# Substitutions in a minibinder against a histidine triad protein

The target was the histidine triad (Hit) protein from Negativicutes.

Target sequence: MCLTCKIISTEINPPGGIIYQDRRVILHHCLDINIPGYLILSPLRHTTQYQDLTGVELAVIHTTLQQAAAILQQLPGVEKIYICSLGEETTHFHFHVFPRYRWMLNEPDEAIRTDGKIDGAKLFSFMRVKHKISPAGMLSSTIFAAAEDLRNQICISDGGAE

Starting minibinder: MDFDREIEELLRIIRRRGSRSDLNRFLDKVYRQLVKKHGGSGNPKLREEFSEVYDEVFRRLESRGLLDVVRQARQ

Backbone model:
């Protein structure tokens, strides 16, 4: 059973729990990267490629992405939202929803830059490695607060609940 | 500490074969209880109290040598 399927079945509990779930999608905080608001959005159905998503799955996924990005943008210090799908480590299709904080620009390591300018792909990759918790590491308590704030603001289940 | 008994029960679970998932489930439950206590998520006292519980859980895990158990079970 893949990691996403274990989260759906509640065998694995992400920090802050499941933020949103319906028959189509699940949204939760990433498991072990200490960046508050770094979310994973997946279809419930175990499929591996974006082009295999049904029209209904696509509609719910992108409504969820839009709302999550809007809420994350309101977190203190968040300047951009990176959205991507790579799938090299876990084959269950998912989007990364990554809040790029202002403080990340203070990183002196040139690994986040190309020709002296911030390179978003490099920054994303670098921060995931640097802020992955060690086996003994504590996750920020802000992660649990962010997850609950998102849970209270996400409104997707019928597309019209305002 | 308002959650003293609950924290001790969590530590017993972790000692037996707990995991980071058990820790996360506990902390999420505490946060939700504190939201109810403070009438919603907008009260700054909520986050202060949650941070106190969070720090205390890790202090007790460390003092009892249980941090390694939490790490191993994350896999």
């Amino acid at each position: 059973m893949c990691l996403t399927c274990k989260i759906i079945s509640t065998e694995i509990n992400p920090p802050g729990g499941i933020i949103y779930q319906d028959r189509r999608v699940i949204l939760h905080h990433c498991l072990d990267i200490n960046i508050p608001g770094y979310l994973i959005l997946s279809p419930l159905r175990h499929t591996t490629q974006y082009q295999d998503l049904t029209g209904v799955e696509l509609a719910v996924i992108h409504t969820t992405l839009q709302q999550a990005a809007a809420i994350l943008q309101q977190l203190p210090g968040v300047e951009k939202i990176y959205i991507c799908s790579l799938g090299e480590e876990t084959t269950h299709f998912h989007f990364h929803v990554f809040p790029r904080y202002r403080w990340m620009l203070n990183e002196p390591d040139e690994a986040i830059r190309t020709d002296g300018k911030i390179d978003g792909a490099k920054l994303f990759s670098f921060m995931r490695v640097k802020h992955k918790i060690s086996p003994a590491g504590m996750l920020s308590s802000t992660i649990f607060a962010a997850a609950e704030d998102l849970r209270n603001q996400i409104c997707i289940s019928d597309g019209g609940a305002e | 500490m308002d959650f003293d008994r609950e924290i001790e029960e969590l530590l017993r679970i972790i000692r037996r074969r707990g995991s980071r998932s058990d820790l996360n489930r506990f902390l999420d439950k505490v946060y939700r209880q504190l939201v109810k206590k403070h009438g919603g998520s907008g009260n700054p006292k909520l986050r202060e109290e949650f941070s106190e519980v969070y720090d205390e859980v890790f202090r007790r895990l460390e003092s009892r040598g249980l941090l390694d158990v939490v790490r191993q079970a994350r896999q």

Every structure and binding outcome here was computed, and none was measured.

## Trial 1: F50->P, Y54->Q and R71->Y

When we introduced F50->P, Y54->Q and R71->Y, we saw far looser predicted binding than with the starting design, our first reference. The binder's F50 and Y54, on helix 3, had rested against target S141 and F144, while Y54 and R71 had hydrogen-bonded to the target backbone at L139 and P135, respectively. The variant could not be placed reliably. Losing those rings, or putting proline in a helix, may have been responsible.

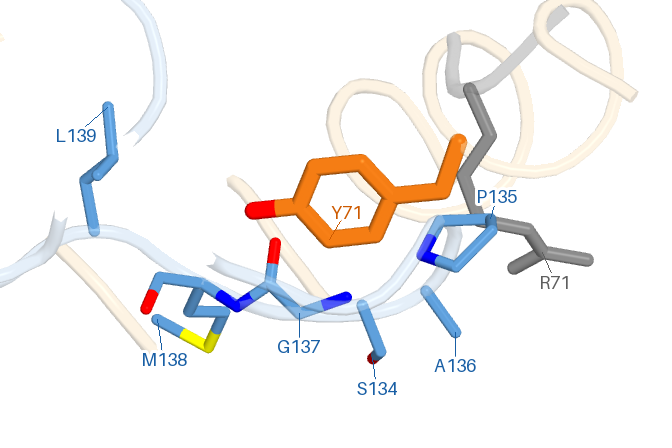
R71->Y near target P135 and A136, with the variant laid onto the earlier pose, the old side chain gray, the new one orange and target residues blue. In every panel, a dashed line is a polar contact in that particular model; a bond that most other predictions lack is treated as absent in the text.

## Trial 2: Q75->N

Introduced into this binder, Q75->N was a neutral change for predicted binding. The binder's terminal glutamine had no lasting contact, and the shorter asparagine only grazed target I12, so little seemed to be at stake. We kept the reference.

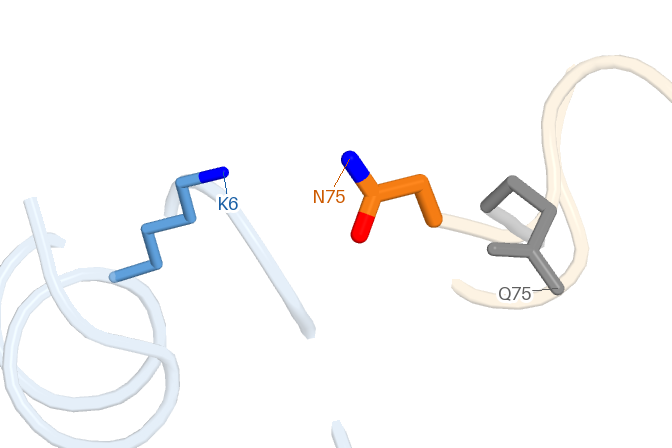
Q75->N, shown with target K6.

## Trial 3: R74->V

The modelled interaction between the target and the R74->V variant was essentially unaffected. In the binder's tail, arginine had only brushed target D32, whereas valine settled against it. A hydrocarbon probably had little to offer an acidic side chain, and the substitution was not kept.

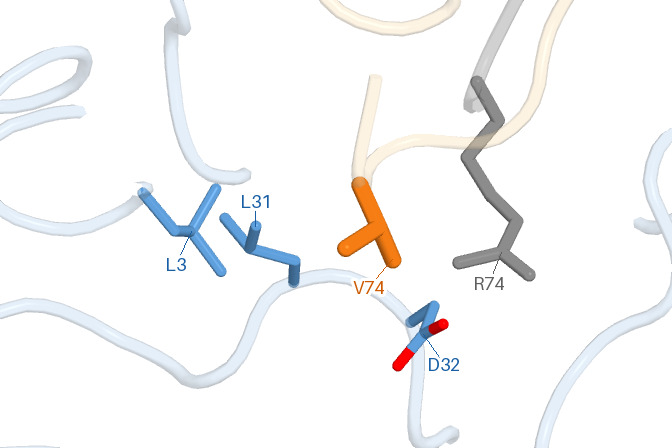
R74->V near target L3, L31 and D32, with the old binder laid onto the new pose.

## Trial 4: S21->N, R25->S and F50->D

With S21->N, R25->S and F50->D, we saw much looser predicted binding. On binder helix 2, S21 and R25 had both leaned on target N13, with S21 also bonding to its backbone. No dependable pose emerged. Putting a charge where the binder's F50 had met target F144 was a plausible cause, though not one we could isolate.

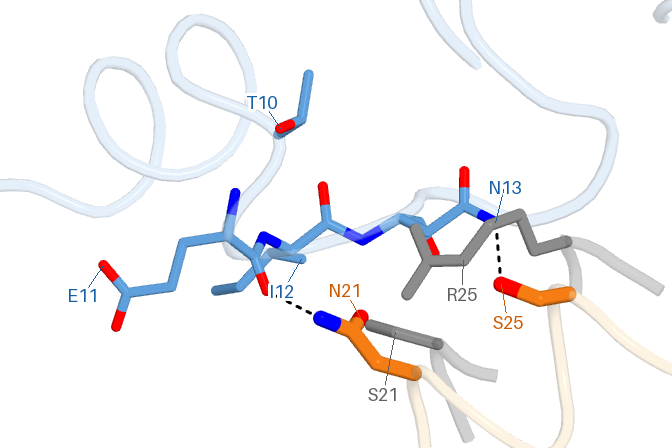
S21->N and R25->S beside target T10, E11, I12 and N13.

## Trial 5: R71->K

R71->K made little difference to predicted binding. Lysine gave up the arginine's hydrogen bond to the backbone of target P135 and found no steady partner, while binder S41 gained a bond to target D149. Either the lost bond mattered little or the new one compensated. The reference stayed.

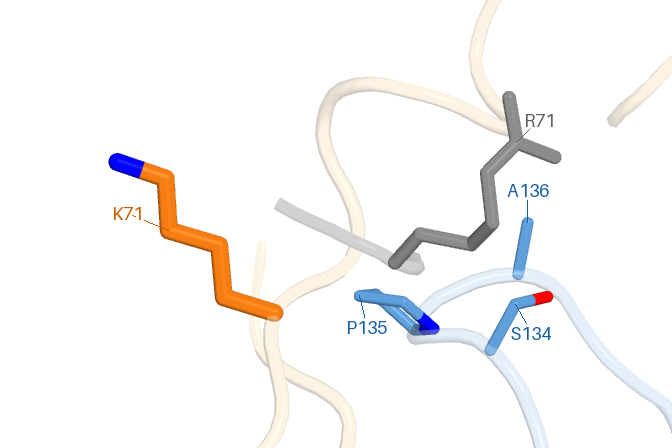
R71->K beside target S134, P135 and A136.

## Trial 6: R20->Y, D55->V and F58->R

For the R20->Y, D55->V and F58->R variant, the computed interaction suffered. Binder R20 had bonded to the backbone of target G137, and binder F58 had lain against target M138, which binder D55 scarcely reached. Without a trustworthy pose, we could only suspect the lost bond, or a charge arriving beside methionine.

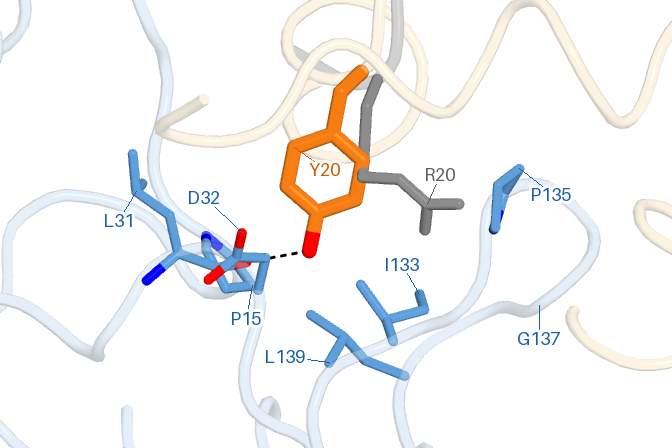
R20->Y among target I133, P135, G137 and L139.

## Trial 7: D28->N

When we introduced D28->N, we saw far tighter predicted binding. The aspartate on binder helix 2 had simply rested on target G16. Asparagine kept that contact and hydrogen-bonded to the target backbone at P14, G16 and G17. Nearby, binder S21 traded its packing for a bond to the side chain of target N13.

Why would so small a change matter? Backbone carbonyls need hydrogen-bond donors, which an amide supplies and a carboxylate cannot. Removing a negative charge from against this loop probably helped too. This variant became the reference.

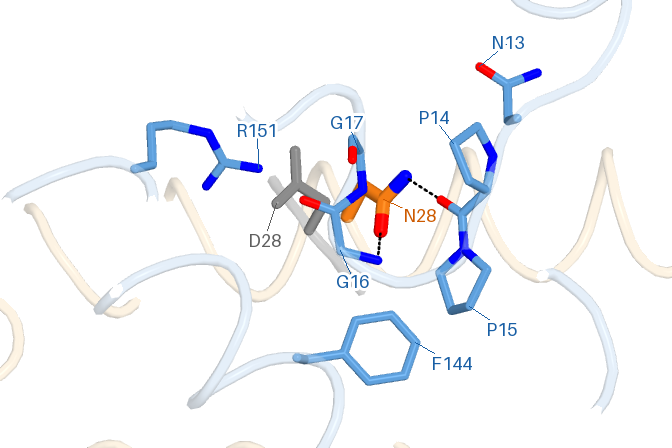
D28->N beside target P14, P15, G16 and G17.

## Trial 8: L27->M, V70->I and Q72->I

Introduced together, L27->M, V70->I and Q72->I improved predicted binding. On binder helix 2, methionine kept the leucine's contact with target F144. In the tail, I70 sat against target P135, which valine had hardly reached, while I72 lost the glutamine's contact with target D32. Fuller nonpolar packing may have helped, but no single substitution could take the credit. All three went into the reference.

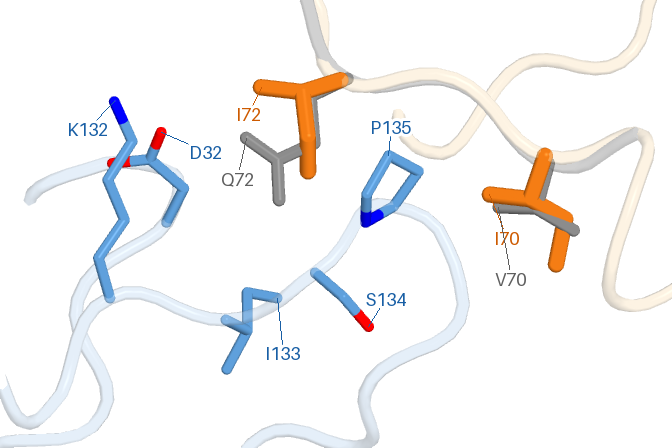
Q72->I and V70->I near target D32, I133 and P135.

## Trial 9: Y31->F, S41->V and G42->R

The predicted interaction with the Y31->F, S41->V and G42->R variant was about the same. Binder F31 covered target F144, A145 and E148 as tyrosine had, suggesting that the hydroxyl was dispensable. In the binder's loop, V41 exchanged a bond to target N152 for packing on A145 and E148. Binder R42 formed a salt bridge with target D149, but binder R47 lost its own. These trades apparently cancelled, and none was kept.

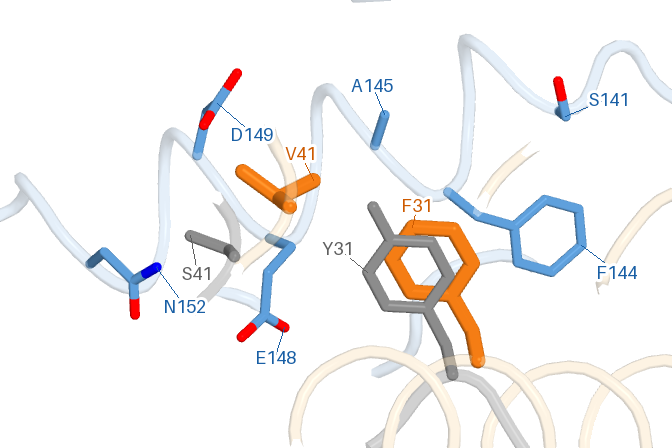
Y31->F and S41->V near target F144, A145, E148 and N152.

## Trial 10: L67->E

On introducing L67->E, we saw looser predicted binding. The loop leucine had only skimmed target A136. Glutamate packed against it, while binder F58 lost contact with target G137. The closer contact was probably a poor bargain, since alanine offers nothing to balance a charge.

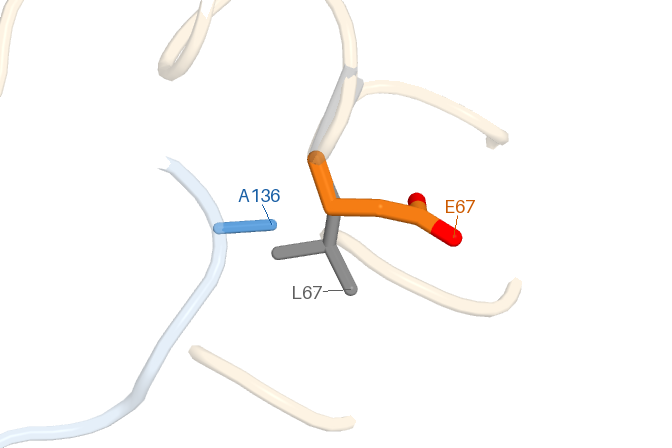
L67->E beside target A136.

## Trial 11: R20->E

In this binder, R20->E was a large setback for predicted binding. From helix 2, arginine had donated hydrogen bonds to the target backbone at P135 and G137. Glutamate could not do that, and merely grazed target I133 and L139. Contacts gained elsewhere did not make up the difference, suggesting that this target loop favored a long, positive donor.

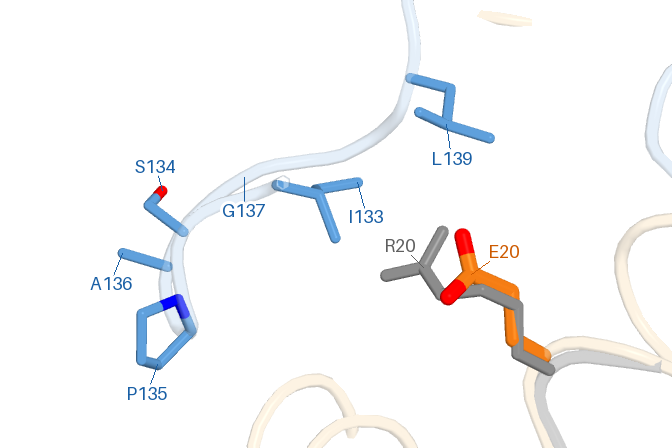
R20->E among target I133, P135, G137 and L139.

## Trial 12: R20->K, Y31->W and Y54->F

With R20->K, Y31->W and Y54->F, the modelled interaction suffered badly. Lysine kept the backbone bond to target G137 but not to P135, and phenylalanine lost the tyrosine's bond to target L139. Tryptophan preserved its position's packing and added a bond to target E148. The missing backbone bonds were therefore the likelier causes, conservative as the substitutions looked.

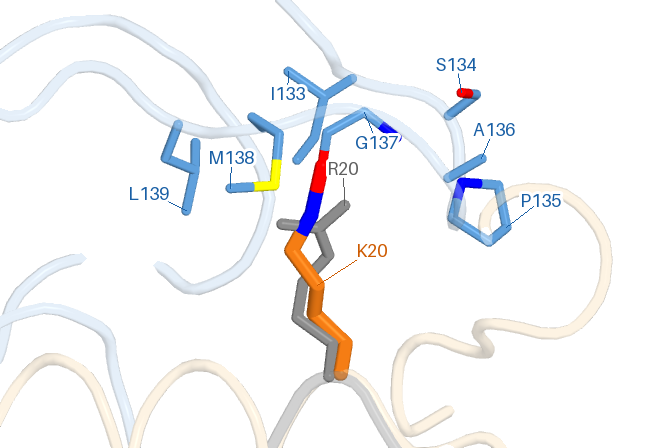
R20->K beside target P135, A136 and G137.

## Trial 13: N24->D, R25->N and R71->K

When we introduced N24->D, R25->N and R71->K, we saw tighter predicted binding. On binder helix 2, D24 retained only the contact with target P15, losing a backbone bond to N13, while binder N25 still leaned on target N13. Binder K71, like the arginine, hardly touched target P135.

Elsewhere, binder S21 regained target I12, and binder R47 exchanged its salt bridge with target D149 for packing and a hydrogen bond at S141. These mixed contacts did not clearly explain the gain. The three substitutions were carried forward together.

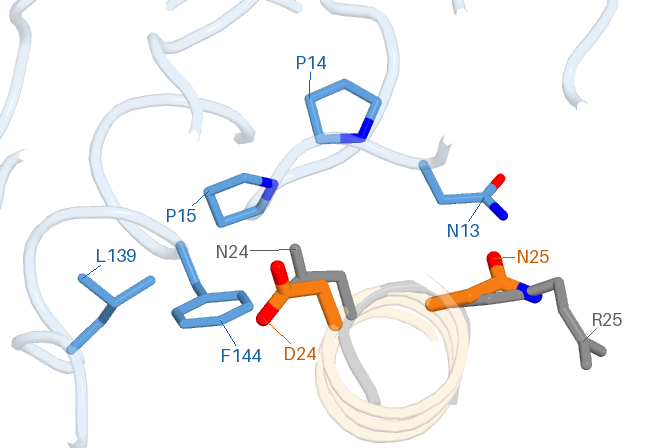
N24->D and R25->N beside target N13, P14 and P15.

## Trial 14: Y54->F

Introduced alone, Y54->F was a major setback for predicted binding. The ring on binder helix 3 still met target M138, but lost both its packing on target L139 and its bond to that residue's backbone. Binder R47 also let go of target S141. Since only a hydroxyl had been removed, we could infer that it helped anchor this helix.

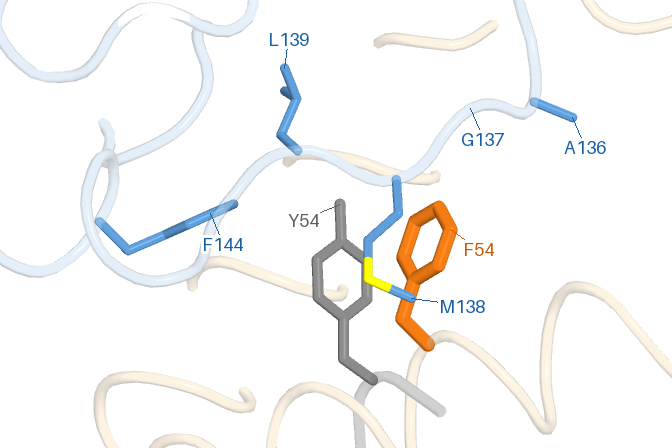
Y54->F beside target M138, L139 and F144.

## Trial 15: R20->I, N28->H and R47->E

The computed interaction with the R20->I, N28->H and R47->E variant suffered greatly. The binder shifted, and its I20 found no lasting partner. Histidine reached target F144 and E148 but abandoned the backbone bonds to P14 and G16. Of the arginine's contacts with target S141, T142 and A145, binder E47 kept only a bond to S141. Lost backbone bonds again looked costly, although the effects could not be separated.

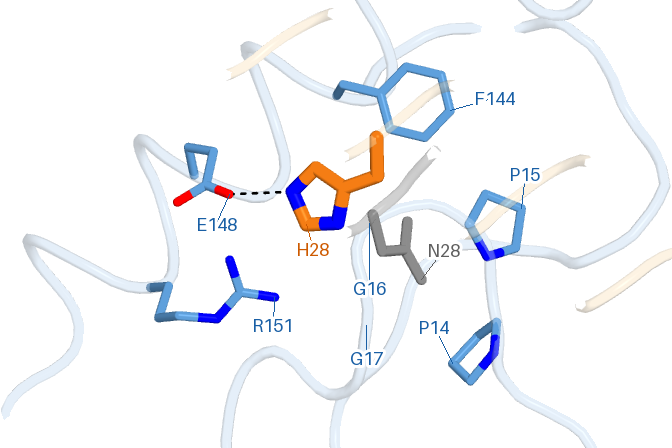
N28->H among target P14, G16, F144 and E148.

## Trial 16: R74->Q

With R74->Q, we saw steady predicted binding. In this reference, the tail arginine formed a salt bridge with target D32, whereas glutamine made no persistent contact. The bridge apparently contributed little, as is common when water competes for charged groups. We kept the reference.

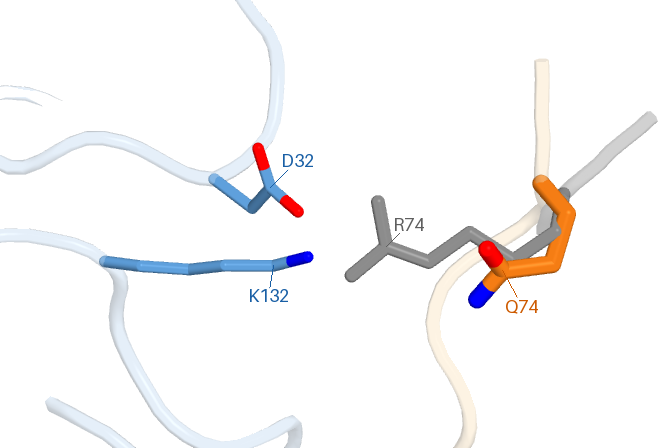
R74->Q near target D32 and K132.

## Trial 17: D24->N, N25->K and R74->S

Together, D24->N, N25->K and R74->S were neutral for predicted binding. Binder N24 recovered its backbone bond to target N13, and the lysine packed on that same residue. Serine touched target P135 in place of the bridge to D32. With asparagine restored at no net cost, the binder's D24 did not appear essential. The reference was unchanged.

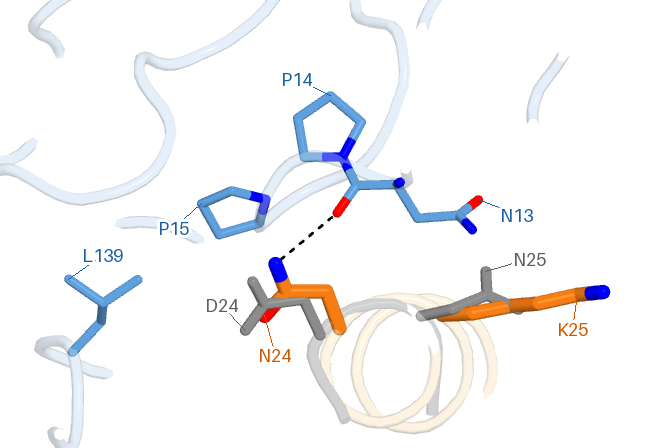
D24->N and N25->K beside target N13, P14 and P15.

## Trial 18: R20->V, M27->V and Y31->N

For R20->V, M27->V and Y31->N, the predicted interaction suffered severely. Binder R20 had held the target backbone at P135 and G137, while binder M27 and Y31 had covered target F144. No convincing pose was found. The shorter side chains probably could not reach those partners, and valine is also a weak helix former.

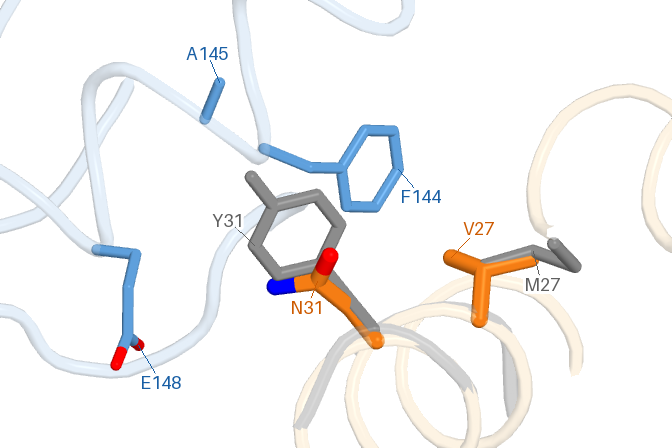
Y31->N and M27->V near target F144, A145 and E148, with the variant laid onto the earlier pose.

## Trial 19: F50->V, L67->F and R74->G

When we introduced F50->V, L67->F and R74->G, we saw far looser predicted binding. Valine lost the ring's contact with target F144 and scarcely reached S141, which binder R47 also released. Binder F67 still met target A136, and glycine dropped the bridge to target D32. Because that bridge had proved dispensable, the missing F50 ring was the leading suspect, though it was never tested alone.

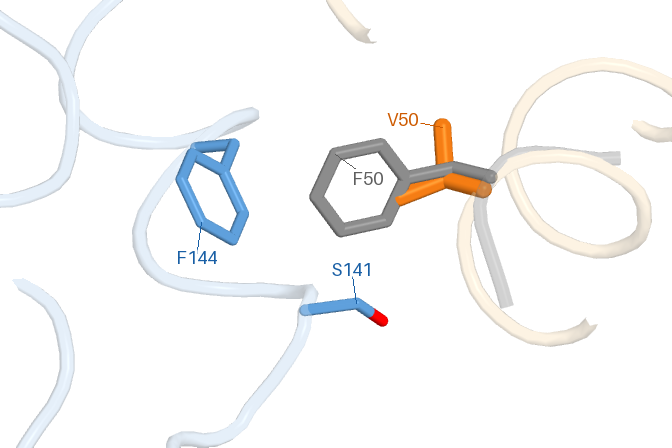
F50->V beside target S141 and F144.

## The resulting design and what the target favored

The best design came from trial 13 and carried N24->D, R25->N, L27->M, D28->N, V70->I, R71->K and Q72->I. It was predicted to bind far better than the start, with a confidently modelled interface.

Final sequence: MDFDREIEELLRIIRRRGSRSDLDNFMNKVYRQLVKKHGGSGNPKLREEFSEVYDEVFRRLESRGLLDVIKIARQ

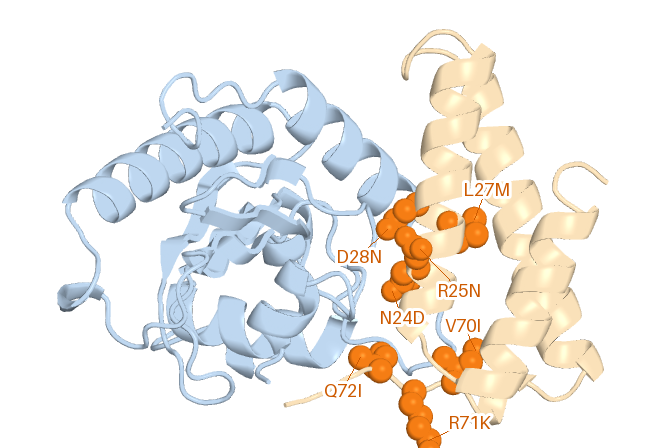
The whole final complex, with the target pale blue, the binder pale orange and side chains that differ from the start as orange spheres.

Above all, the predictions favored side chains that donated hydrogen bonds to the target's loop backbones. The binder did best with arginine at 20 for target P135 and G137, asparagine at 28 for target P14 and G16, and tyrosine at 54 for target L139. A single substitution supported each choice.

They also favored bulky nonpolar surfaces around target F144, supplied by binder M27, an aromatic ring at 31, and F50, although this evidence came from combined substitutions. Binder F58, L67 and I70 added packing along target P135 to M138, while binder S21 and R47 made polar contacts whose worth was never isolated. Binder positions 71, 74 and 75 tolerated the single substitutions tried there.

The predictions argued against acidic side chains at binder positions 20, 28 and 67, against removing the Y54 hydroxyl and, less certainly, against shrinking the rings at 31 and 50.